# A minibinder for a BFN domain-containing protein

A glutamate at the end of a helix stands out among hydrophobic neighbours on the target, a BFN domain-containing protein from Candidatus Marinimicrobia. The site extends from this helix to an open strand edge, and the binder set against it has 94 residues. Nothing here is measured: all structures and effects on binding are computed predictions.

Target sequence: MKVLQVEIAKISFYPPSKGYAVILKELDGERQLPVIVGAFEAQAIAVAIEGIEMPRPMTHDLLSNLLETMEVDVKEIVINKLVEGTFYAKIFVDSYNFGEKEIDSRPSDAIALALRVDAPVFVDEKVMNEAGVKLTDQTDAEVFKIDTSMIQQEFSLEDELKRAVDVENYELAAQLRDKIKSLNGESSERN

Starting binder: DDEDEDDNIAARFYARAYDEDDPDASTYMELIRTKDGEYILIAGTEDGDGETEYEFEISKEEYQEYILELFSLPDSGNIEMNVNDLKKNYEERR

Computed backbone of the complex, before any changes:
């Protein structure tokens, strides 16, 4: 299996679409792999890229902390296959207690972890050959349109509210809470 | 690393909201951190008649706040409101 090292070139968002494009760029080439992820996963990746401290550890912070506490070393992650539009990843770990292991993961979770532990990110050459594009100029929006037409995910208003609270946007959280209340008719007023 | 124009970019975050009533109209924001530690906000609008774009050097704190907003609620209204506010502030400084 031949793998190509990549880094994140950009994260793009084209509302009202619900998906975010994480653009992975070949270190020793000009191909890029667009991976569509959800808003929560995109936030986890963006926060790690920029070293933003959240008020409380979020899921991927907790994952990183658990591995560190258990003395598990993350060696690398590999986006290793594409099956019917779905990307798969493996997290390669090493521990004194159980040796080398491979863990199945979504690419978004693997990337979010890799950034927190400073582990390299790779893409299988077959995956890059199948889904990679050469970005010369302004292909980002065209790639995003194609991918979002194949993704039909609806995020609930409750999930959006949770994310707004998690990033301490309480004015927005209040607006979302009011919107949920009006839609349900039964109100959540006892909270 | 030859003569690539993007050699100084360490991170990029981009958003573009298309107008529901006019497919040629859109509003966009781009947040850039340079390898030199500068934080740049590019904001603009585009329509059939052309493009208006502003570039701002912003603080790290402002940069982080914009990033968190982009990924906390996927809503085109937030992008449009931020760009309108930035445009207004730019014009008031003149």
């Amino acid at each position: 299996m031949k793998v190509l090292q990549v880094e994140i070139a950009k994260i793009s968002f084209y509302p009202p679409s619900k998906g975010y494009a994480v653009i992975l760029k070949e270190l020793d080439g000009e191909r890029q792999l667009p991976v569509i992820v959800g808003a929560f996963e995109a936030q986890a990746i963006a926060v790690a890229i920029e070293g933003i401290e959240m008020p409380r550890p979020m899921t991927h912070d907790l994952l990183s902390n658990l591995l560190e506490t258990m003395e598990v070393d993350v060696k690398e992650i590999v986006i290793n296959k594409l099956v019917e539009g779905t990307f798969y990843a493996k997290i390669f770990v090493d521990s004194y207690n159980f040796g080398e292991k491979e863990i199945d993961s979504r690419p978004s979770d693997a990337i979010a972890l890799a950034l927190r532990v400073d582990a390299p990110v790779f893409v299988d050459e077959k995956v890059m050959n199948e889904a990679g594009v050469k970005l010369t100029d302004q292909t980002d929006a065209e790639v995003f349109k194609i991918d979002t037409s194949m993704i039909q995910q609806e995020f609930s208003l409750e999930d959006e509210l949770k994310r707004a609270v998690d990033v301490e946007n309480y004015e927005l959280a209040a607006q979302l809470r009011d919107k949920i209340k009006s839609l349900n008719g039964e109100s959540s007023e006892r909270n | 690393d030859d003569e690539d124009e993007d050699d100084n970019i360490a991170a990029r975050f981009y958003a573009r909201a298309y107008d529901e009533d006019d497919p040629d109209a859109s509003t966009y924001m781009e947040l850039i951190r340079t390898k030199d530690g500068e934080y740049i906000l590019i904001a603009g609008t585009e329509d059939g008649d052309g493009e208006t774009e502003y570039e701002f050097e912003i603080s790290k704190e402002e940069y982080q706040e914009y990033i968190l907003e982009l990924f906390s609620l996927p809503d085109s209204g937030n992008i449009e409101m931020n760009v309108n506010d930035l445009k207004k502030n730019y014009e008031e400084r003149r």

The binder's first strand pairs with the backbone of target Ile11 and Phe13, while its second helix covers target Ala42, Ala46 and Ile52. Binder Arg33 and Tyr63 meet the glutamate, Glu50. Each design is compared with the parent sequence, the best one up to that point.

## The strand edge and neighbouring helix

For Y14E with L73P, predicted binding is about unchanged from the parent sequence. Binder Glu14 trades the tyrosine's packing against target Tyr14 for a salt bridge to Lys10 and a hydrogen bond to Ser12, and binder Pro73 gains contact with target Ala39, Phe40 and Gln43. The new contacts bring no net benefit, and neither change is kept.

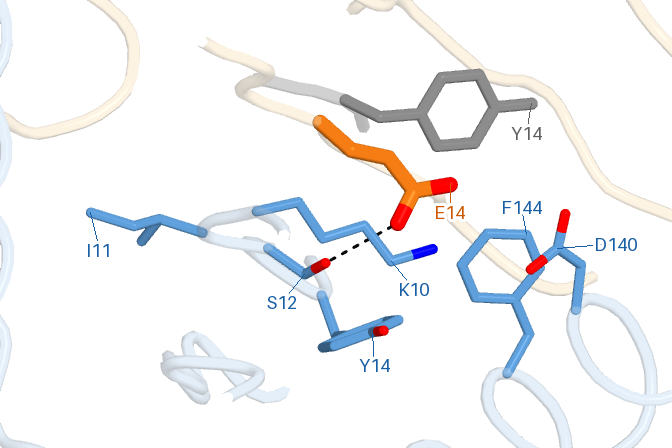
Y14E near target Lys10, Ser12 and Tyr14, with the old side chain gray, the new one orange and target residues blue. In every panel, a dashed line is a polar contact in that particular model; the discussion ignores those that don't recur across predictions.

With A11M, L70F and D85E introduced, predicted affinity rises. Binder Ala11 only grazes the target, whereas methionine lies along target Ile8 to Ile11 and against Ile49. Binder Phe70 adds packing against target Phe13 and Tyr20, while position 85 makes no lasting contact. Greater hydrophobic burial probably explains the gain, and all three changes enter the parent sequence.

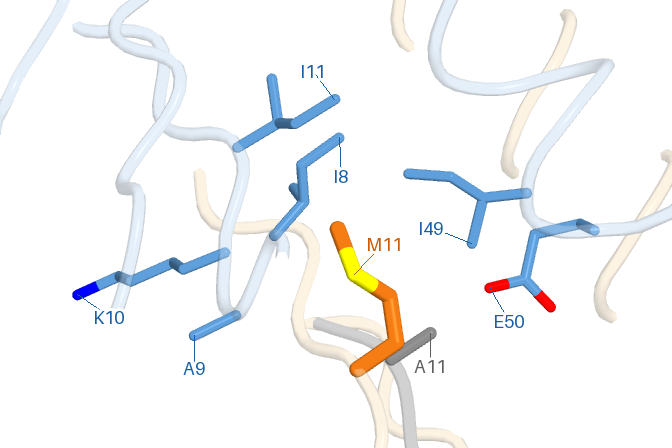
A11M beside target Ile8, Ile11 and Ile49.

Following R12H, F13M and F70R, the target is expected to be bound far more weakly. Binder His12 lacks the arginine's backbone hydrogen bond to target Ala9 and salt bridge to Asp137, and binder Arg70 gives up the aromatic packing. Binder Met13 keeps the old contacts, but the pose shifts.

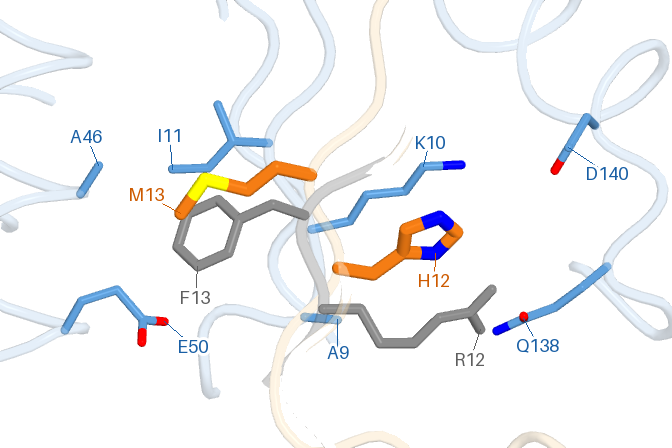
R12H and F13M near target Ala9, Lys10, Ile11 and Ala46.

## The second helix and the strand beside it

Modelled binding, given Y66L and I67V, stays roughly level, and the parent sequence stands. Binder position 66 has no stable contact either way. The shorter Val67 holds target Ile52 but loses Glu50, a loss that appears tolerable.

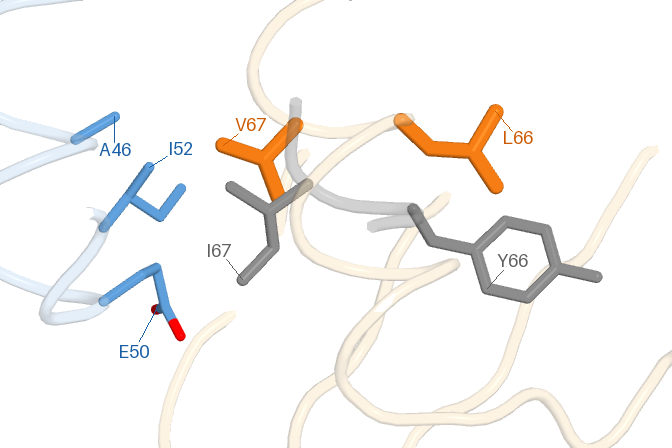
I67V and Y66L with target Ala46, Glu50 and Ile52.

The design carrying F13E and F70W underperforms the parent sequence in the prediction. Binder Phe13 fits against target Ile11, Ala46 and Glu50; glutamate abandons that packing and brings a negative charge near Glu50, probably repelling it. Binder Trp70 still rests on target Phe13 but retains only a backbone hydrogen bond with Tyr20.

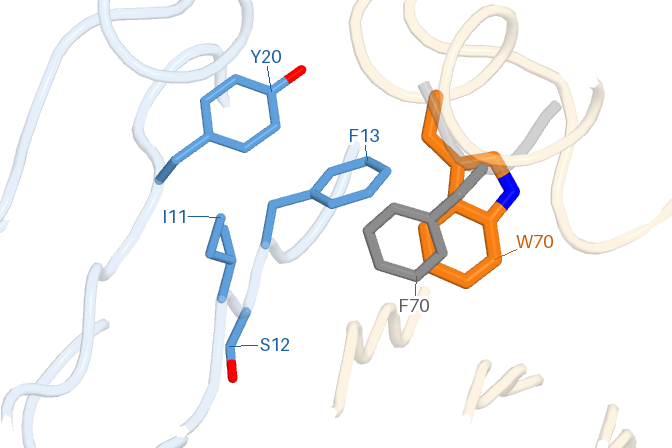
F70W beside target Phe13 and Tyr20.

For Y14F, R16F and F71L, predicted binding deteriorates. Binder positions 14 and 16 keep their strand pairing but leave the side chain of target Tyr14. Binder Leu71 falls short of target Ile11 and Ala46, which phenylalanine reaches, so looser packing in either area could be responsible.

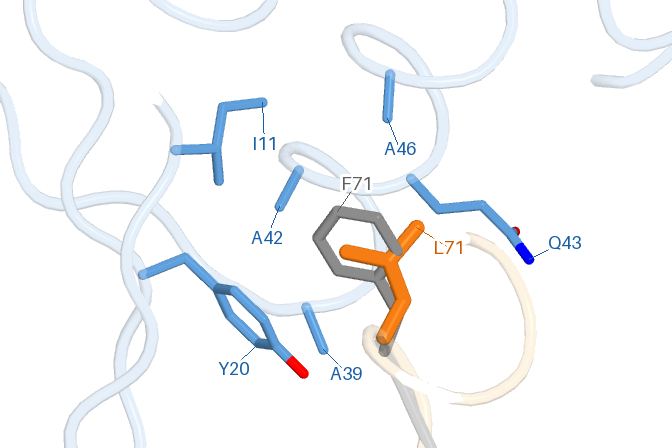
F71L among target Ile11, Tyr20, Ala42, Gln43 and Ala46.

With M11T, D75S and S76T introduced, computed affinity falls. Binder Thr11 touches target Ile49 but seems too short to cover the target strand as methionine does. Binder positions 75 and 76 also lose touch with target Pro15.

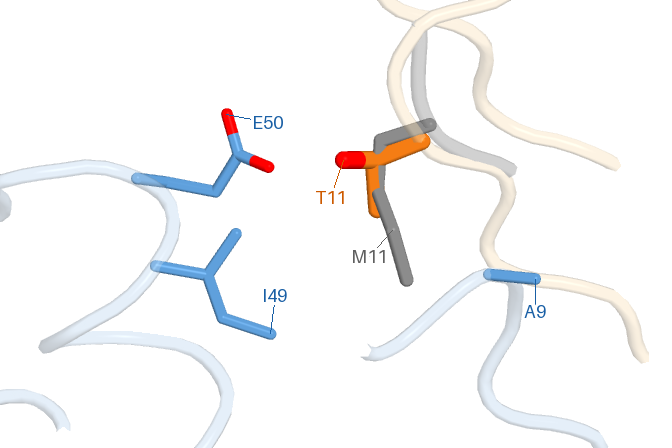
M11T near target Ala9, Ile49 and Glu50, with the old binder laid onto the new pose.

Following Y14H, Y63N and I67R, the target is predicted to be bound far less well. In the parent sequence, binder Tyr14 lies against target Lys10 and Tyr14, binder Tyr63 hydrogen-bonds to target Glu50, and binder Ile67 covers target Glu50 and Ile52. The new design cannot be placed reliably, so it offers no contacts to explain the result.

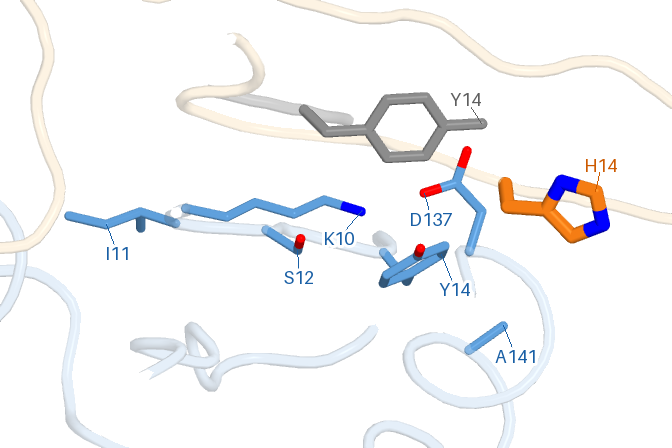
Y14H laid onto the earlier design's pose, near target Lys10, Ser12 and Tyr14.

## The loop after the second helix

Computed binding, given Y63F, F70L and L73A, stays about level, and the changes are not kept. Binder Phe63 still rests against target Glu50 without the hydrogen bond, and binder Leu70 loses packing against target Phe13 and Tyr20. Binder Ala73 makes no lasting contact, but Pro74 now meets target Phe13, perhaps compensating. Neither the Tyr63 hydroxyl nor the Phe70 ring looks essential to this binder.

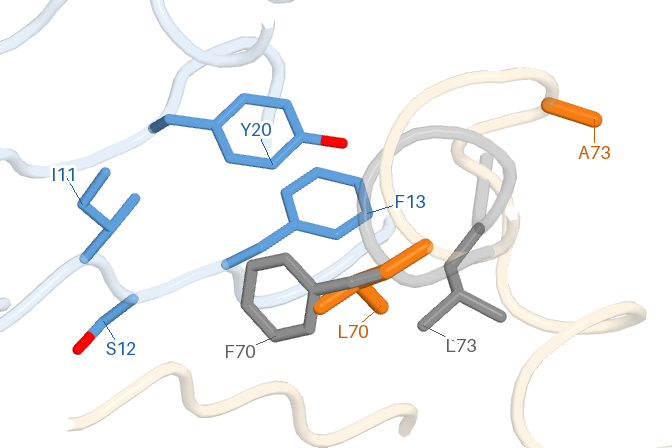
F70L and L73A near target Phe13 and Tyr20.

The design carrying Y14E and P74Y outperforms the parent sequence in predicted binding and replaces it. Binder Glu14 turns the tyrosine's packing against target Lys10 into a salt bridge and hydrogen-bonds to target Tyr14, despite lying near target Asp140. Binder Tyr74 reaches target Arg163, where proline has no steady partner. Since Y14E brings no gain alongside L73P, the benefit may depend on Tyr74 or on the surrounding sequence.

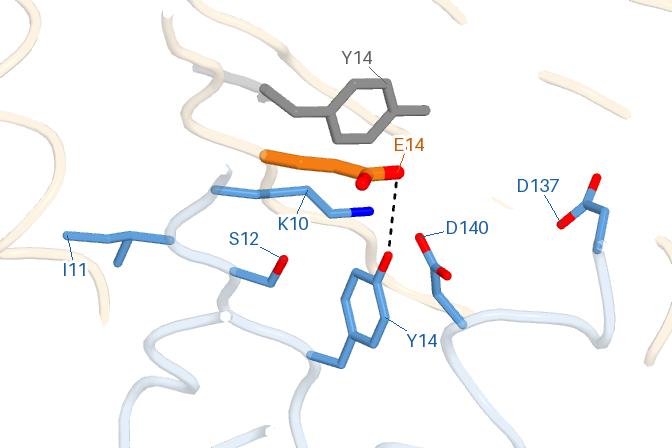
Y14E near target Lys10, Tyr14 and Asp140.

For F70M with Y74G, modelled binding deteriorates. Binder Met70 loses the ring's packing against target Tyr20, and binder Gly74 has no side chain to reach target Arg163. Binder Leu73 also releases target Phe13 and Tyr20, possibly because glycine loosens the loop.

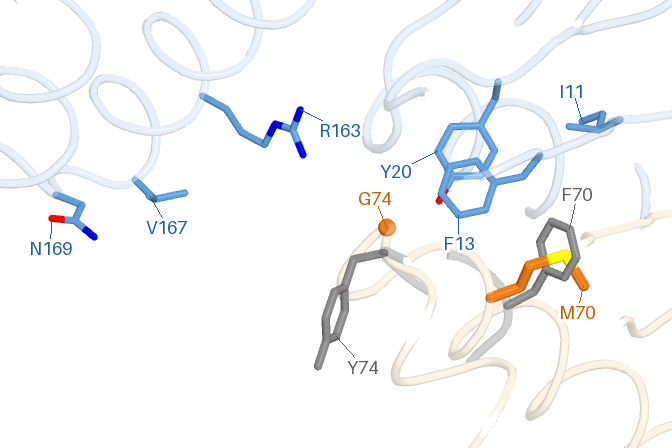
F70M and Y74G with target Phe13, Tyr20 and Arg163.

## Around target Glu50 and Tyr20

With R33Y and S76G introduced, predicted affinity falls sharply, and no dependable pose emerges. Binder Ser76 only brushes target Pro15, whereas binder Arg33 forms a salt bridge with target Glu50. Loss of that positive charge is the likelier cause.

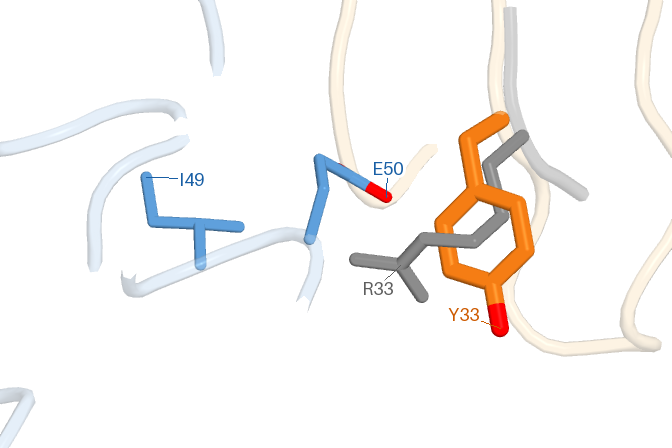
R33Y laid onto the earlier design's pose, beside target Ile49 and Glu50.

Following R33S, F70L and L73F, the target is expected to be bound much more weakly. Binder Ser33 scarcely reaches target Glu50, binder Leu70 loses packing against target Tyr20, and binder Phe73 drops the leucine's contacts with target Phe13 and Tyr20. F70L is tolerated in an earlier design, which points toward the lost salt bridge or the loop.

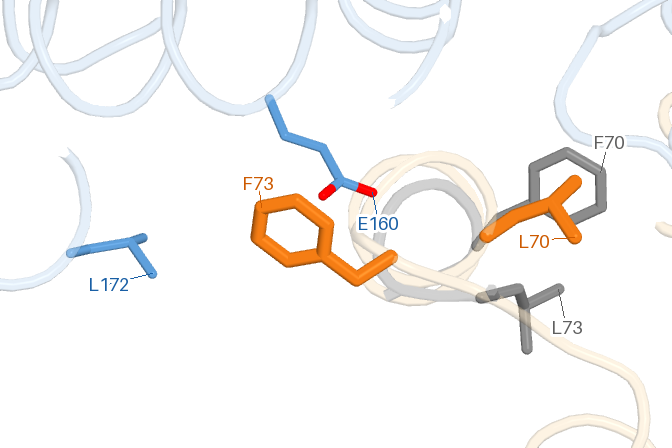
L73F and F70L with target Glu160 and Leu172, the old binder laid onto the new pose.

## Side chains of the first strand

Predicted binding, given F13H and E14K, drops steeply. Binder His13 gains a hydrogen bond to target Glu50 but no longer packs against it or Ile11. Binder Lys14 keeps the backbone pairing but loses the salt bridge to target Lys10 and the contacts with target Tyr14. A polar ring in a hydrophobic spot and a reversed charge may both contribute.

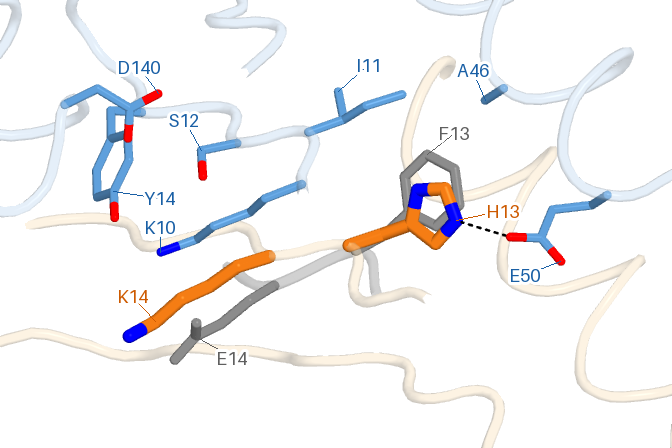
E14K and F13H near target Lys10, Ile11, Ala46 and Glu50.

The design carrying R12D and F13P falls far short of the parent sequence in computed affinity. Binder position 12 stops pairing with target Ala9 and Ile11, binder Pro13 loses the phenylalanine's packing, and the pose is different. Proline lacks a backbone NH and fits strands poorly, so it plausibly disrupts the paired edge.

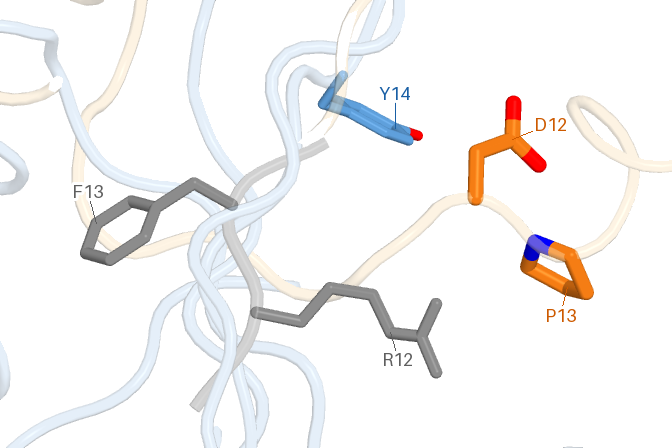
R12D and F13P near target Tyr14, with the old binder laid onto the new pose.

For M11F, E14V and R33H, predicted binding deteriorates greatly. Binder Phe11 retains the methionine's contacts, but binder Val14 and His33 lose the salt bridges to target Lys10 and Glu50, respectively. Histidine still hydrogen-bonds to Glu50, which suggests that such a bond may not substitute for the charge pair.

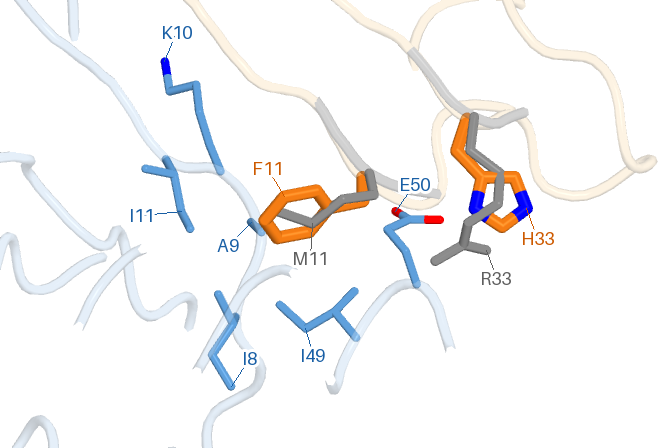
M11F and R33H near target Ile8, Ile11, Ile49 and Glu50.

With M11I and Y74P introduced, modelled affinity falls a long way. Binder Ile11, like threonine, keeps only target Ile49 from the methionine's partners, suggesting that reach matters as well as hydrophobicity. Binder Pro74 also forfeits the contact with target Arg163, so the two effects cannot be separated.

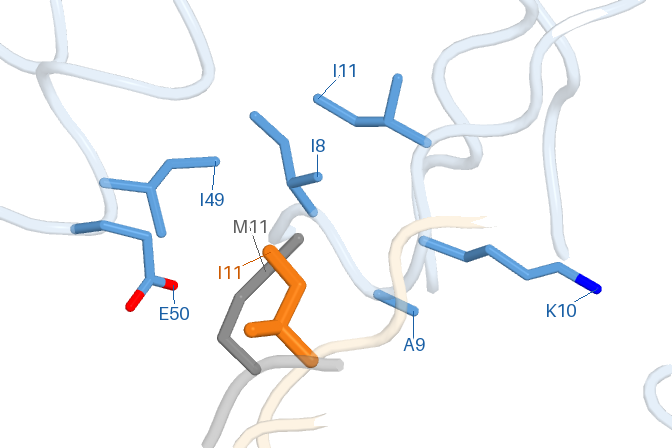
M11I beside target Ile8, Ile11 and Ile49.

## The whole interface

The best design carries A11M, Y14E, L70F, P74Y and D85E. Its interface is modelled with confidence, and it is predicted to bind better than the starting binder.

Final binder: DDEDEDDNIAMRFEARAYDEDDPDASTYMELIRTKDGEYILIAGTEDGDGETEYEFEISKEEYQEYILEFFSLYDSGNIEMNVNELKKNYEERR

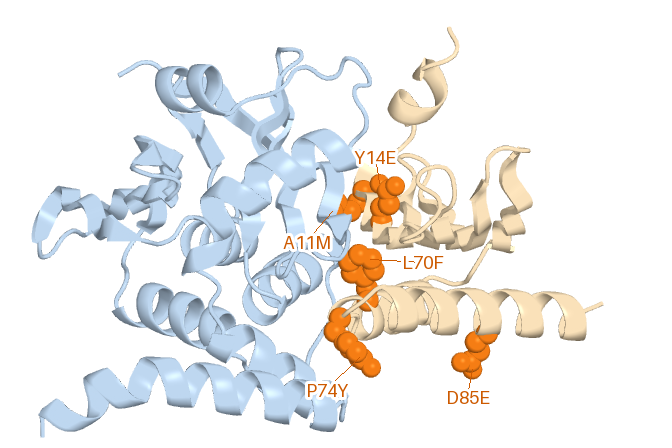
The final complex, with the target pale blue, the binder pale orange and side chains that differ from the start as orange spheres.

Because every design combines changes, preferences at single positions are inferences. The predictions favor a binder strand paired with target Ala9, Ile11 and Phe13 through binder positions 12, 14 and 16. That strand does best with a long hydrophobic side chain such as methionine at 11, arginine at 12, phenylalanine at 13, and glutamate at 14 facing target Lys10. Elsewhere they favor binder Arg33 against target Glu50, binder Phe71 between target Ile11, Tyr20 and Ala46, and binder Tyr74 against target Arg163. Binder positions 63, 66, 67 and 70 tolerate some hydrophobic alternatives.

On the binder, the predictions argue against short, branched residues at 11, polar residues or proline at 13, lysine at 14, smaller side chains at 71 or 74, and replacing Arg33, whose removal accompanies a large predicted loss of binding each time.